# A ranked series of nanobody variants against ribosomal protein L7ae

The starting design is a nanobody modelled against the 50S ribosomal protein L7ae. Its CDR3 lies across a strand and neighbouring helices, while CDR1 and CDR2 mainly meet loops.

Target sequence: MNKILSILGLCMKAGLLSAGDASAENAIKSQNAKLVIVADDASANTKKKFYNSCEFYKVKIVYYGNKEELGKAVGKAERSVMAVCDDGFTKKLEGLLEA

Starting nanobody: QWQLVESGGGLVQAGGSLRLSCTASGFTFSRYRMGWYRQTAGNEREWVAFINTQGTTNYADSVKGRFTISRDNAKNTVYLQMNSLKPEDTAVYYCAAVSARTPPFDPRGGYWGQGTPVTVSS

The predicted pose of the binder on its target:
Amino acid sequence: MNKILSILGLCMKAGLLSAGDASAENAIKSQNAKLVIVADDASANTKKKFYNSCEFYKVKIVYYGNKEELGKAVGKAERSVMAVCDDGFTKKLEGLLEA
Amino acid sequence: QWQLVESGGGLVQAGGSLRLSCTASGFTFSRYRMGWYRQTAGNEREWVAFINTQGTTNYADSVKGRFTISRDNAKNTVYLQMNSLKPEDTAVYYCAAVSARTPPFDPRGGYWGQGTPVTVSS
Repeated sequence: MNKILSILGLCMKAGLLSAGDASAENAIKSQNAKLVIVADDASANTKKKFYNSCEFYKVKIVYYGNKEELGKAVGKAERSVMAVCDDGFTKKLEGLLEA
Repeated sequence: QWQLVESGGGLVQAGGSLRLSCTASGFTFSRYRMGWYRQTAGNEREWVAFINTQGTTNYADSVKGRFTISRDNAKNTVYLQMNSLKPEDTAVYYCAAVSARTPPFDPRGGYWGQGTPVTVSS
């Protein structure tokens, strides 16, 4: 399991990850979300929805991985979207995603 | 300097096949998501296919089942295998390198090649 996926798993165990479309959207609107991760194989509508929402609410967004591996990393079925709700985990993930 | 060079375009009969290549230099190719896009005169560029750093692919509905994107990180090259070509596939085809922060459907701010023209005759 690569380092990004391992950190997402730790974030979930700490109760600091909102995994799923509805949970992530609520975290964005409430300003709890610090970083949104969207699977590269998420639907075009999902990618666009979260791009627009994150831009409006000034939340950072990245596109990474696929639905299957994201879900597996956090002990769930496929997940198209998740929100990291912690500044510390966000900084660590951003350092690994810089490209 | 970053460079993306597309090749493999040309004239082909409907029902035929072409394989496009895009060779990259000047950056760490394996860290970038890669996409193929196409543009006809007077229209905006349209996304065709996408491949991320882990090999996950996605396709526009108009090309699913006919086109295959792949990458060879050792050669810094992304490919587009185009089968069962239709006259509607006629366009200039561009590859792009896309960062994790740029949505693949609209890679504004991505780095682009010069394009390779493809003409599919009836």

Binder Arg33, Phe50 and Asn52 surround target Asp40, and CDR3 covers target Tyr51 and Tyr63. Numbering is sequential along each chain, and all mutations are in the binder. All structures and binding effects are computed, not measured.

## Design 1

In CDR3, Thr102 changes to Trp and Phe105 to Ala. Thr102 grazes target Tyr63, while Phe105 rests on target Lys47, Lys48 and Tyr51. The pair is a large predicted loss for binding. No reliable pose emerges, perhaps reflecting the missing phenyl ring, the bulky Trp, or both.

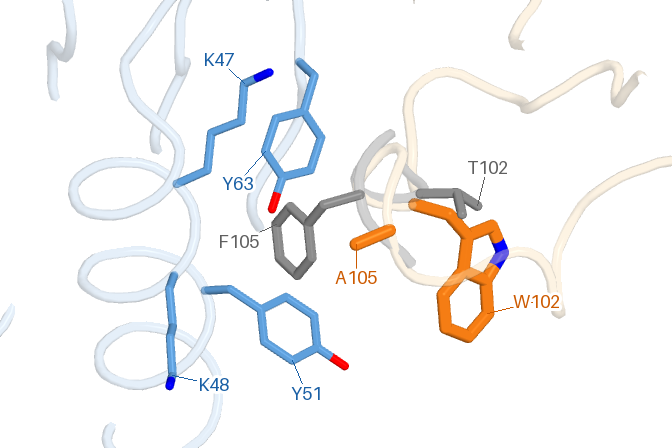
Phe105 to Ala and Thr102 to Trp near target Lys47, Lys48, Tyr51 and Tyr63, with old side chains gray, new ones orange and target residues blue. Throughout, dashed lines are the polar contacts of just the one model drawn; some don't hold up in repeat predictions, and the text doesn't count them.

## Design 2

Phe50 to Lys (CDR2) and Pro104 to Glu (CDR3) replace residues lying against target Asp40 and Tyr63, respectively. Against the current lead, the pair is predicted to lose heavily on binding. Its placement is uncertain, and charges may suit these nonpolar positions poorly.

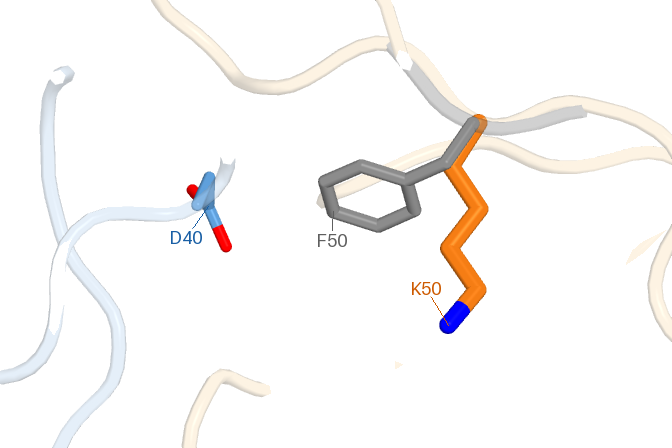
Phe50 to Lys near target Asp40, overlaid on the earlier pose.

## Design 3

Arg33 to Leu alters the CDR1 residue salt-bridged to target Asp40. Versus the current lead, it is expected to bind far worse. No dependable pose remains, plausibly because Leu cannot pair with a carboxylate.

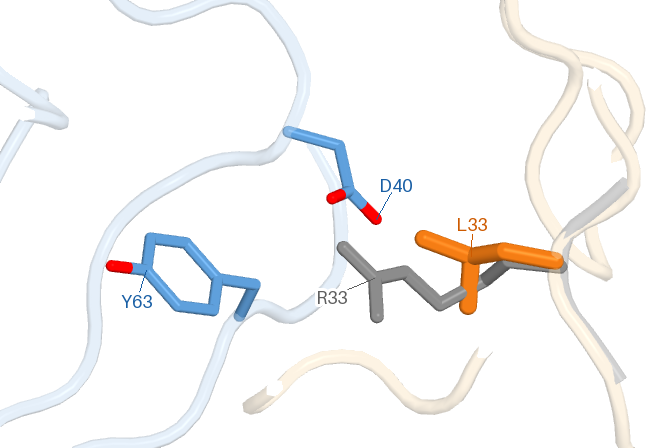
Arg33 to Leu near target Asp40 and Tyr63, overlaid on the earlier pose.

## Design 4

Pro103, nestled in CDR3 against target Tyr51 and Tyr63, becomes Trp. The mutation is predicted to be affinity-reducing. The pose is unresolved, but an indole may be too large for this space.

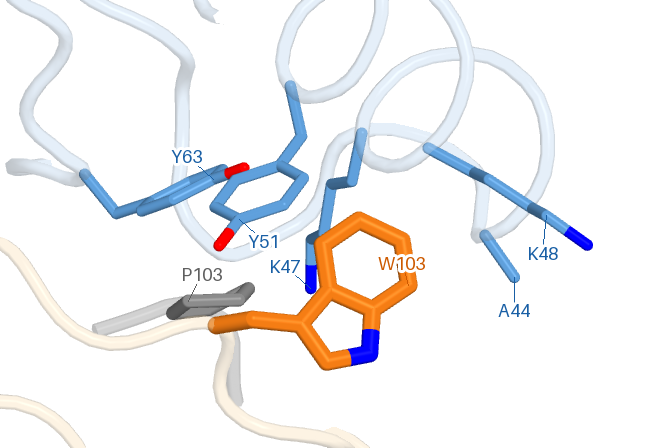
Pro103 to Trp near target Lys47, Tyr51 and Tyr63.

## Design 5

Asn52 to Gly accompanies Pro104 to Lys. Asn52, in CDR2, hydrogen-bonds to target Asp40 and the Gly65 backbone, and Pro104 meets target Tyr63. The computed result is much weaker binding. No clear pose is found, and the loss of the Asn hydrogen bonds is one possible cause.

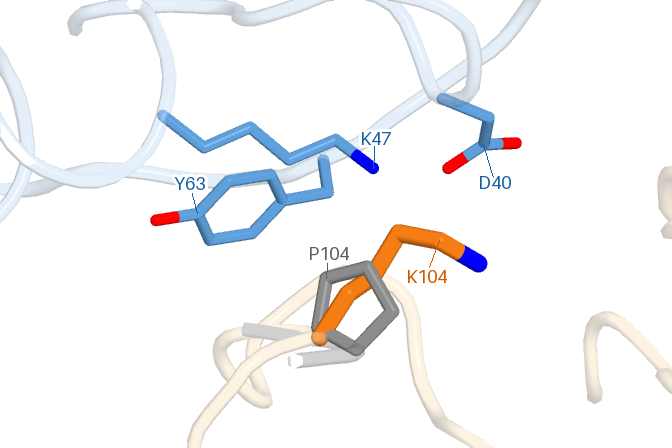
Pro104 to Lys near target Asp40, Lys47 and Tyr63.

## Design 6

In CDR3, Arg101 and Pro104 both change to Leu. The former makes a salt bridge with target Glu94, and the latter contacts target Tyr63. Together they are a predicted loss for binding. Without a trustworthy pose, contacts cannot explain the result.

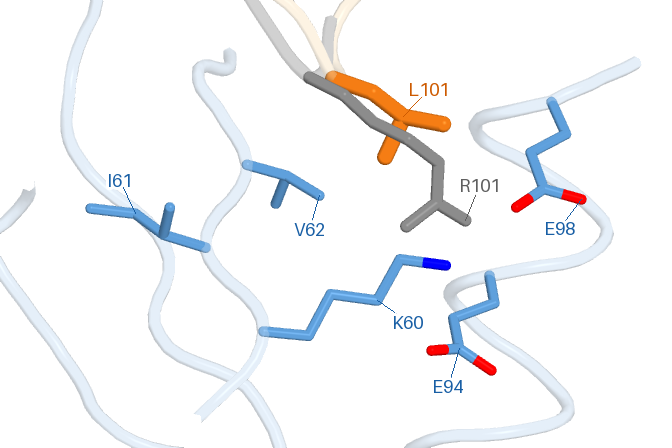
Arg101 to Leu near target Val62, Glu94 and Glu98.

## Design 7

Thr56 to Asn joins Thr102 to Trp. Thr56, in CDR2, lies against target Asp41 and hydrogen-bonds to target Asn66, while Thr102 skims target Tyr63. This design is expected to lose to the current lead by a wide margin. It cannot be placed reliably, and either larger side chain could be responsible.

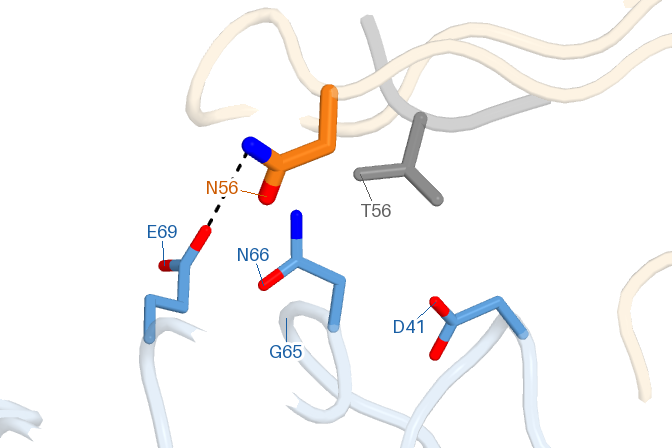
Thr56 to Asn near target Asp41, Asn66 and Glu69.

## Design 8

In CDR3, Ala100 changes to Val and Arg101 to Tyr. Ala100 shares a backbone hydrogen bond with target Tyr63, and Arg101 pairs with target Glu94. The design is predicted to bind better than the current lead, and both mutations carry forward.

Val100 keeps the backbone bond and adds packing against target Val62 and Leu97. Tyr101 lies on target Val62 and Glu98, hydrogen-bonding to the latter. Covering this partly hydrophobic patch probably outweighs the lost salt bridge, although neither mutation is tested alone.

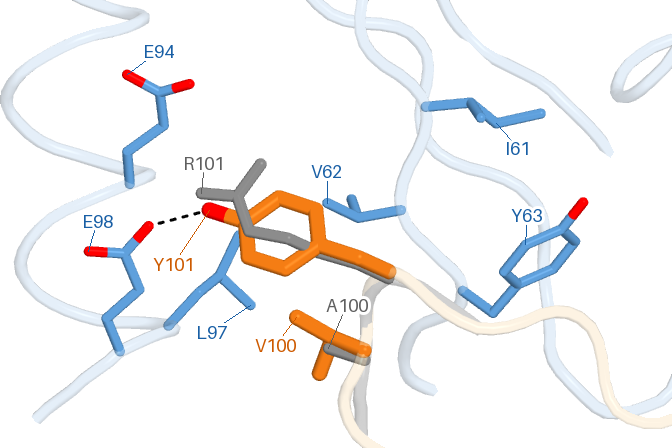
Ala100 to Val and Arg101 to Tyr near target Val62, Tyr63, Glu94, Leu97 and Glu98.

## Design 9

Tyr101 to His and Pro103 to Val replace the ring on target Val62 and Glu98 and the ring on target Tyr51 and Tyr63. The prediction classes the pair as affinity-reducing. His101 meets target Lys60 and Val62 without the hydrogen bond, and Val103 retains only target Tyr63. Binder Val100 also loses target Leu97, and binder Phe105 loses target Tyr51, suggesting a looser CDR3.

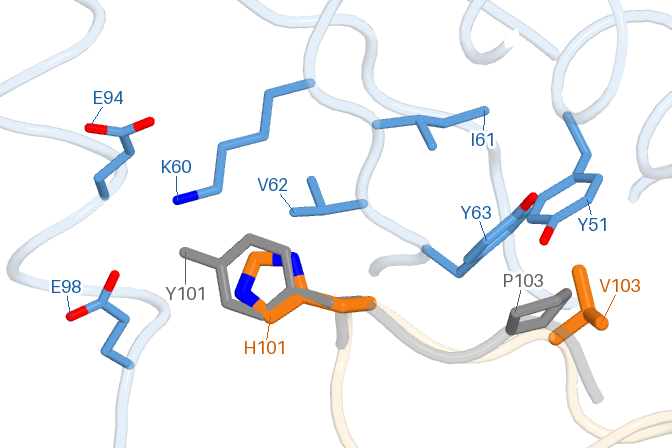
Tyr101 to His and Pro103 to Val near target Tyr51, Lys60, Val62, Tyr63 and Glu98.

## Design 10

Val100, which contacts target Val62 and Leu97, becomes Tyr, and Thr102, beside target Tyr63, becomes Gly. These mutations produce weaker modelled binding. Tyr100 keeps the backbone bond and target Leu97 but trades target Val62 for Tyr64, while Gly102 still brushes target Tyr63. A poorer fit or a more flexible loop could be the cause.

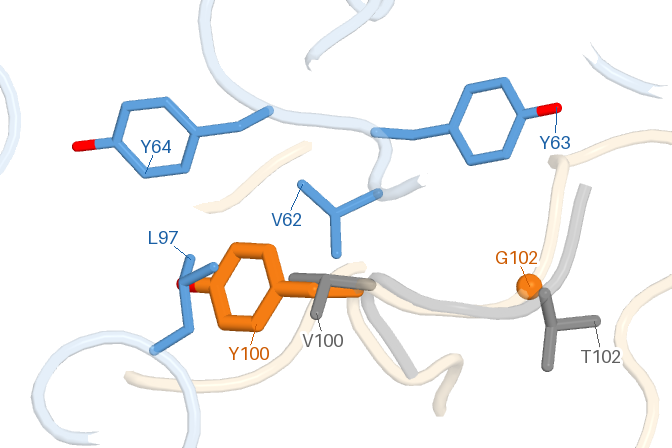
Val100 to Tyr and Thr102 to Gly near target Val62, Tyr63, Tyr64 and Leu97.

## Design 11

Arg33 to Asp is combined with Asn58 to Lys in CDR2. Both original residues engage target Asp40, Arg33 by a salt bridge and Asn58 by a hydrogen bond to its backbone. The combination is a major predicted loss for binding. No convincing pose results, possibly because Asp33 repels the target carboxylate.

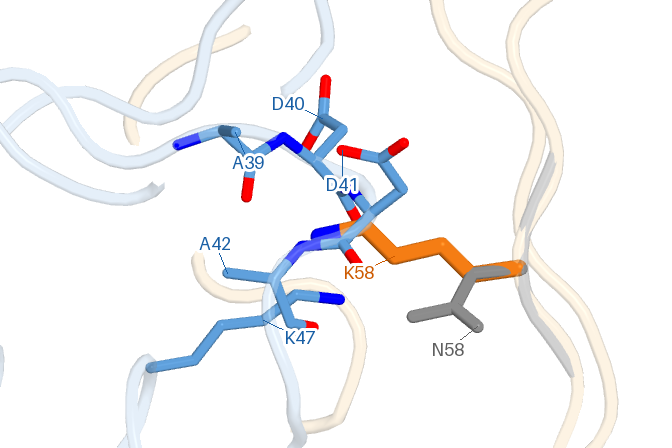
Asn58 to Lys near target Asp40, Asp41 and Lys47, overlaid on the earlier pose.

## Design 12

Thr56, on target Asp41 and Asn66, changes to Asn, and Thr102, grazing target Tyr63, changes to Met. Against the current lead, predicted binding falls far behind. Asn56 still touches target Asn66 but hydrogen-bonds to target Glu69 instead, and Met102 only skims target Tyr51 and Tyr63. Binder Asn52, Tyr101 and Phe105 lose their packing against target Asp40, Glu98 and Tyr51, respectively, suggesting a disturbance across the interface.

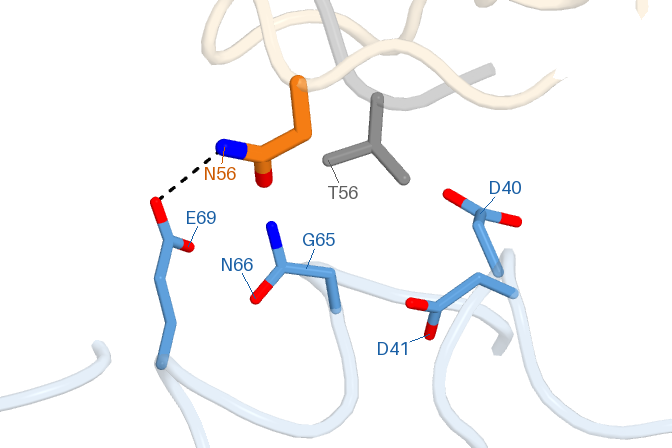
Thr56 to Asn near target Asp41, Asn66 and Glu69.

## Design 13

Arg33 to Leu is now made in the current lead, where Arg33 still pairs with target Asp40. The variant is modelled to bind far worse. Its pose is again uncertain, suggesting that the added CDR3 packing cannot replace the salt bridge.

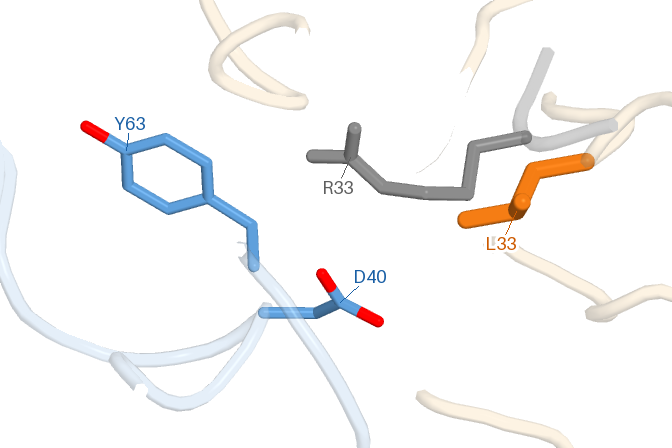
Arg33 to Leu near target Asp40 and Tyr63.

## Design 14

Thr56 to Glu alters the contact with target Asp41 and Asn66, and Phe105 to Ile alters that with target Lys47, Lys48 and Tyr51. The pair is computed to be strongly affinity-reducing. No reliable pose emerges. Glu may be repelled by the acidic loop, and Ile may cover the helix less well than a flat ring.

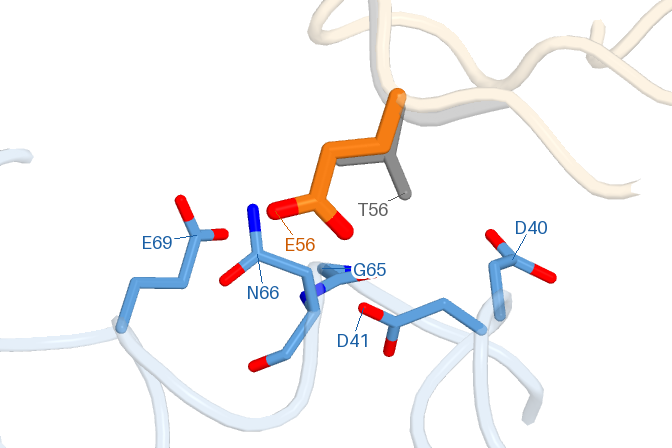
Thr56 to Glu near target Asp41, Asn66 and Glu69, overlaid on the earlier pose.

## Design 15

Val98 to Leu changes a CDR3 residue with no persistent target contact. It produces tighter predicted binding and carries forward. Leu98 also makes no lasting contact, so the interface does not explain the gain, although it might help support the loop.

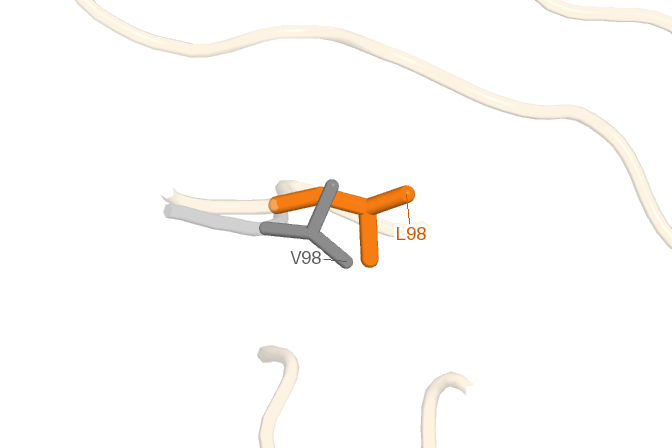
Val98 to Leu, with no target residue close enough to draw.

## Design 16

Phe50, against target Asp40, becomes His, and Asn58, now only brushing target Asp40, Asp41, Ala42 and Lys47, becomes Arg. The pair is a large computed loss for binding. His50 scarcely reaches target Asp40. Arg58 lies against target Asp41 and hydrogen-bonds to its backbone, but also approaches target Lys47. Lost packing and like-charge repulsion may outweigh the new bond.

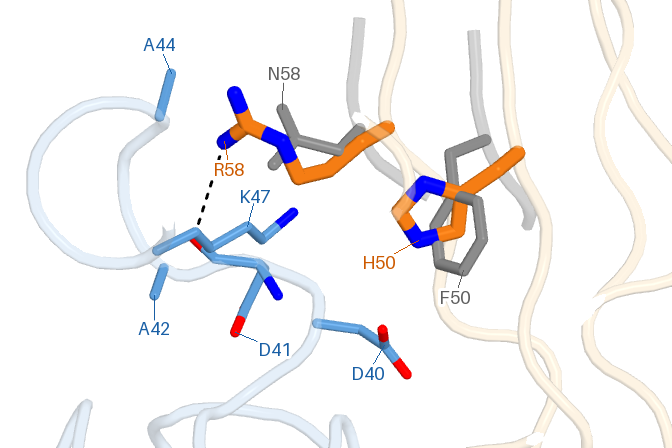
Phe50 to His and Asn58 to Arg near target Asp40, Asp41 and Lys47.

## Design 17

Tyr101 to Asn accompanies Pro103 to His. Tyr101 covers target Lys60, Val62 and Glu98, and Pro103 meets target Tyr51 and Tyr63. The design is predicted to lose badly to the current lead. Its placement is unresolved, but these polar replacements may pack poorly here.

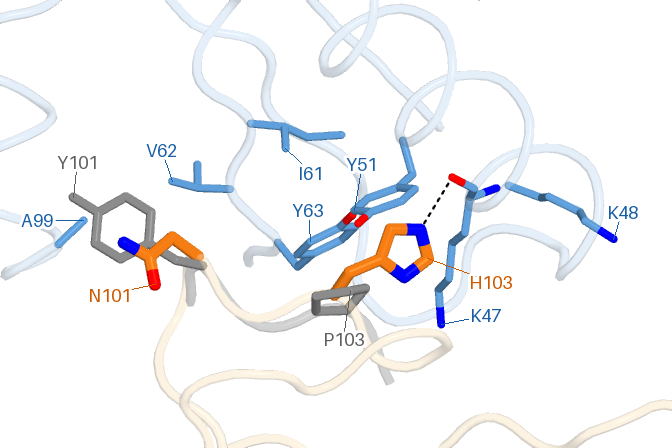
Tyr101 to Asn and Pro103 to His near target Tyr51, Val62 and Tyr63.

## Design 18

Asn52, hydrogen-bonded to target Asp40 and Gly65, changes to Leu, and Phe105, on target Lys47, Lys48 and Tyr51, changes to Glu. The variant is expected to bind far worse than the current lead. No clear pose is found. The Leu side chain cannot hydrogen-bond, and Glu probably cannot replace aromatic packing, even beside lysines.

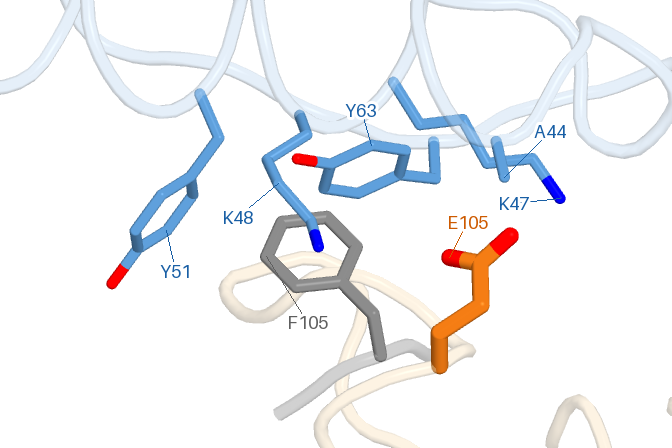
Phe105 to Glu near target Lys47, Lys48 and Tyr51, overlaid on the earlier pose.

## Design 19

Gln54 to Arg in CDR2 joins Pro104 to Ile. Gln54 lightly touches target Asn2, Tyr64, Gly65 and Glu69, while Pro104 now only grazes target Lys47. The pair is predicted to be affinity-enhancing and is kept. Arg54 rests on target Tyr64 and forms a salt bridge with target Glu69, whereas Ile104 merely brushes target Asp40 and Lys47. The new charge pair is a plausible contributor, but neither mutation is isolated.

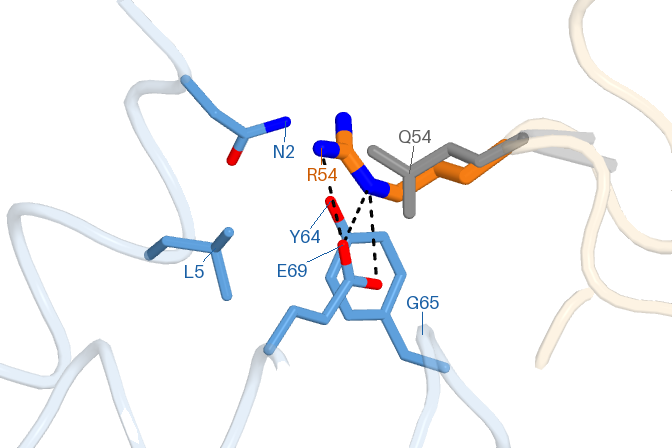
Gln54 to Arg near target Asn2, Tyr64, Gly65 and Glu69.

## What the predictions favor

Design 19 is the best overall, with far better predicted binding than the start. It carries Gln54 to Arg, Val98 to Leu, Ala100 to Val, Arg101 to Tyr and Pro104 to Ile.

Final nanobody: QWQLVESGGGLVQAGGSLRLSCTASGFTFSRYRMGWYRQTAGNEREWVAFINTRGTTNYADSVKGRFTISRDNAKNTVYLQMNSLKPEDTAVYYCAALSVYTPIFDPRGGYWGQGTPVTVSS

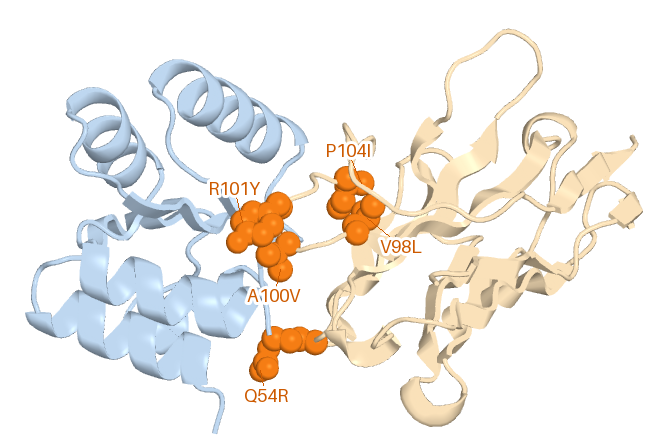
The final complex, with the target pale blue, the binder pale orange and side chains that differ from the start as orange spheres.

Around target Asp40, Asp41, Asn66 and Glu69, the predictions favor well-placed positive charges and compact hydrogen-bonding side chains. Binder Arg33 has the clearest support, since replacing it alone is very costly in two backgrounds. The evidence for binder Asn52, Arg54, Thr56 and the neighbouring Phe50 ring comes from paired mutations.

Along the target strand and helices, they favor fitted nonpolar packing: binder Val100 on target Val62 and Leu97, binder Tyr101 reaching target Glu98, a small Pro103 against the two target tyrosines, and an aromatic Phe105 on the helix bearing target Tyr51. Leu is preferred to Val at binder position 98 despite making no steady contact.

The predictions disfavor removing binder Arg33 or placing Trp at position 103. Less certainly, because the mutations come in pairs, they disfavor acids facing the acidic loop, positive charge at binder position 58, bulk at 102 and charge at 104.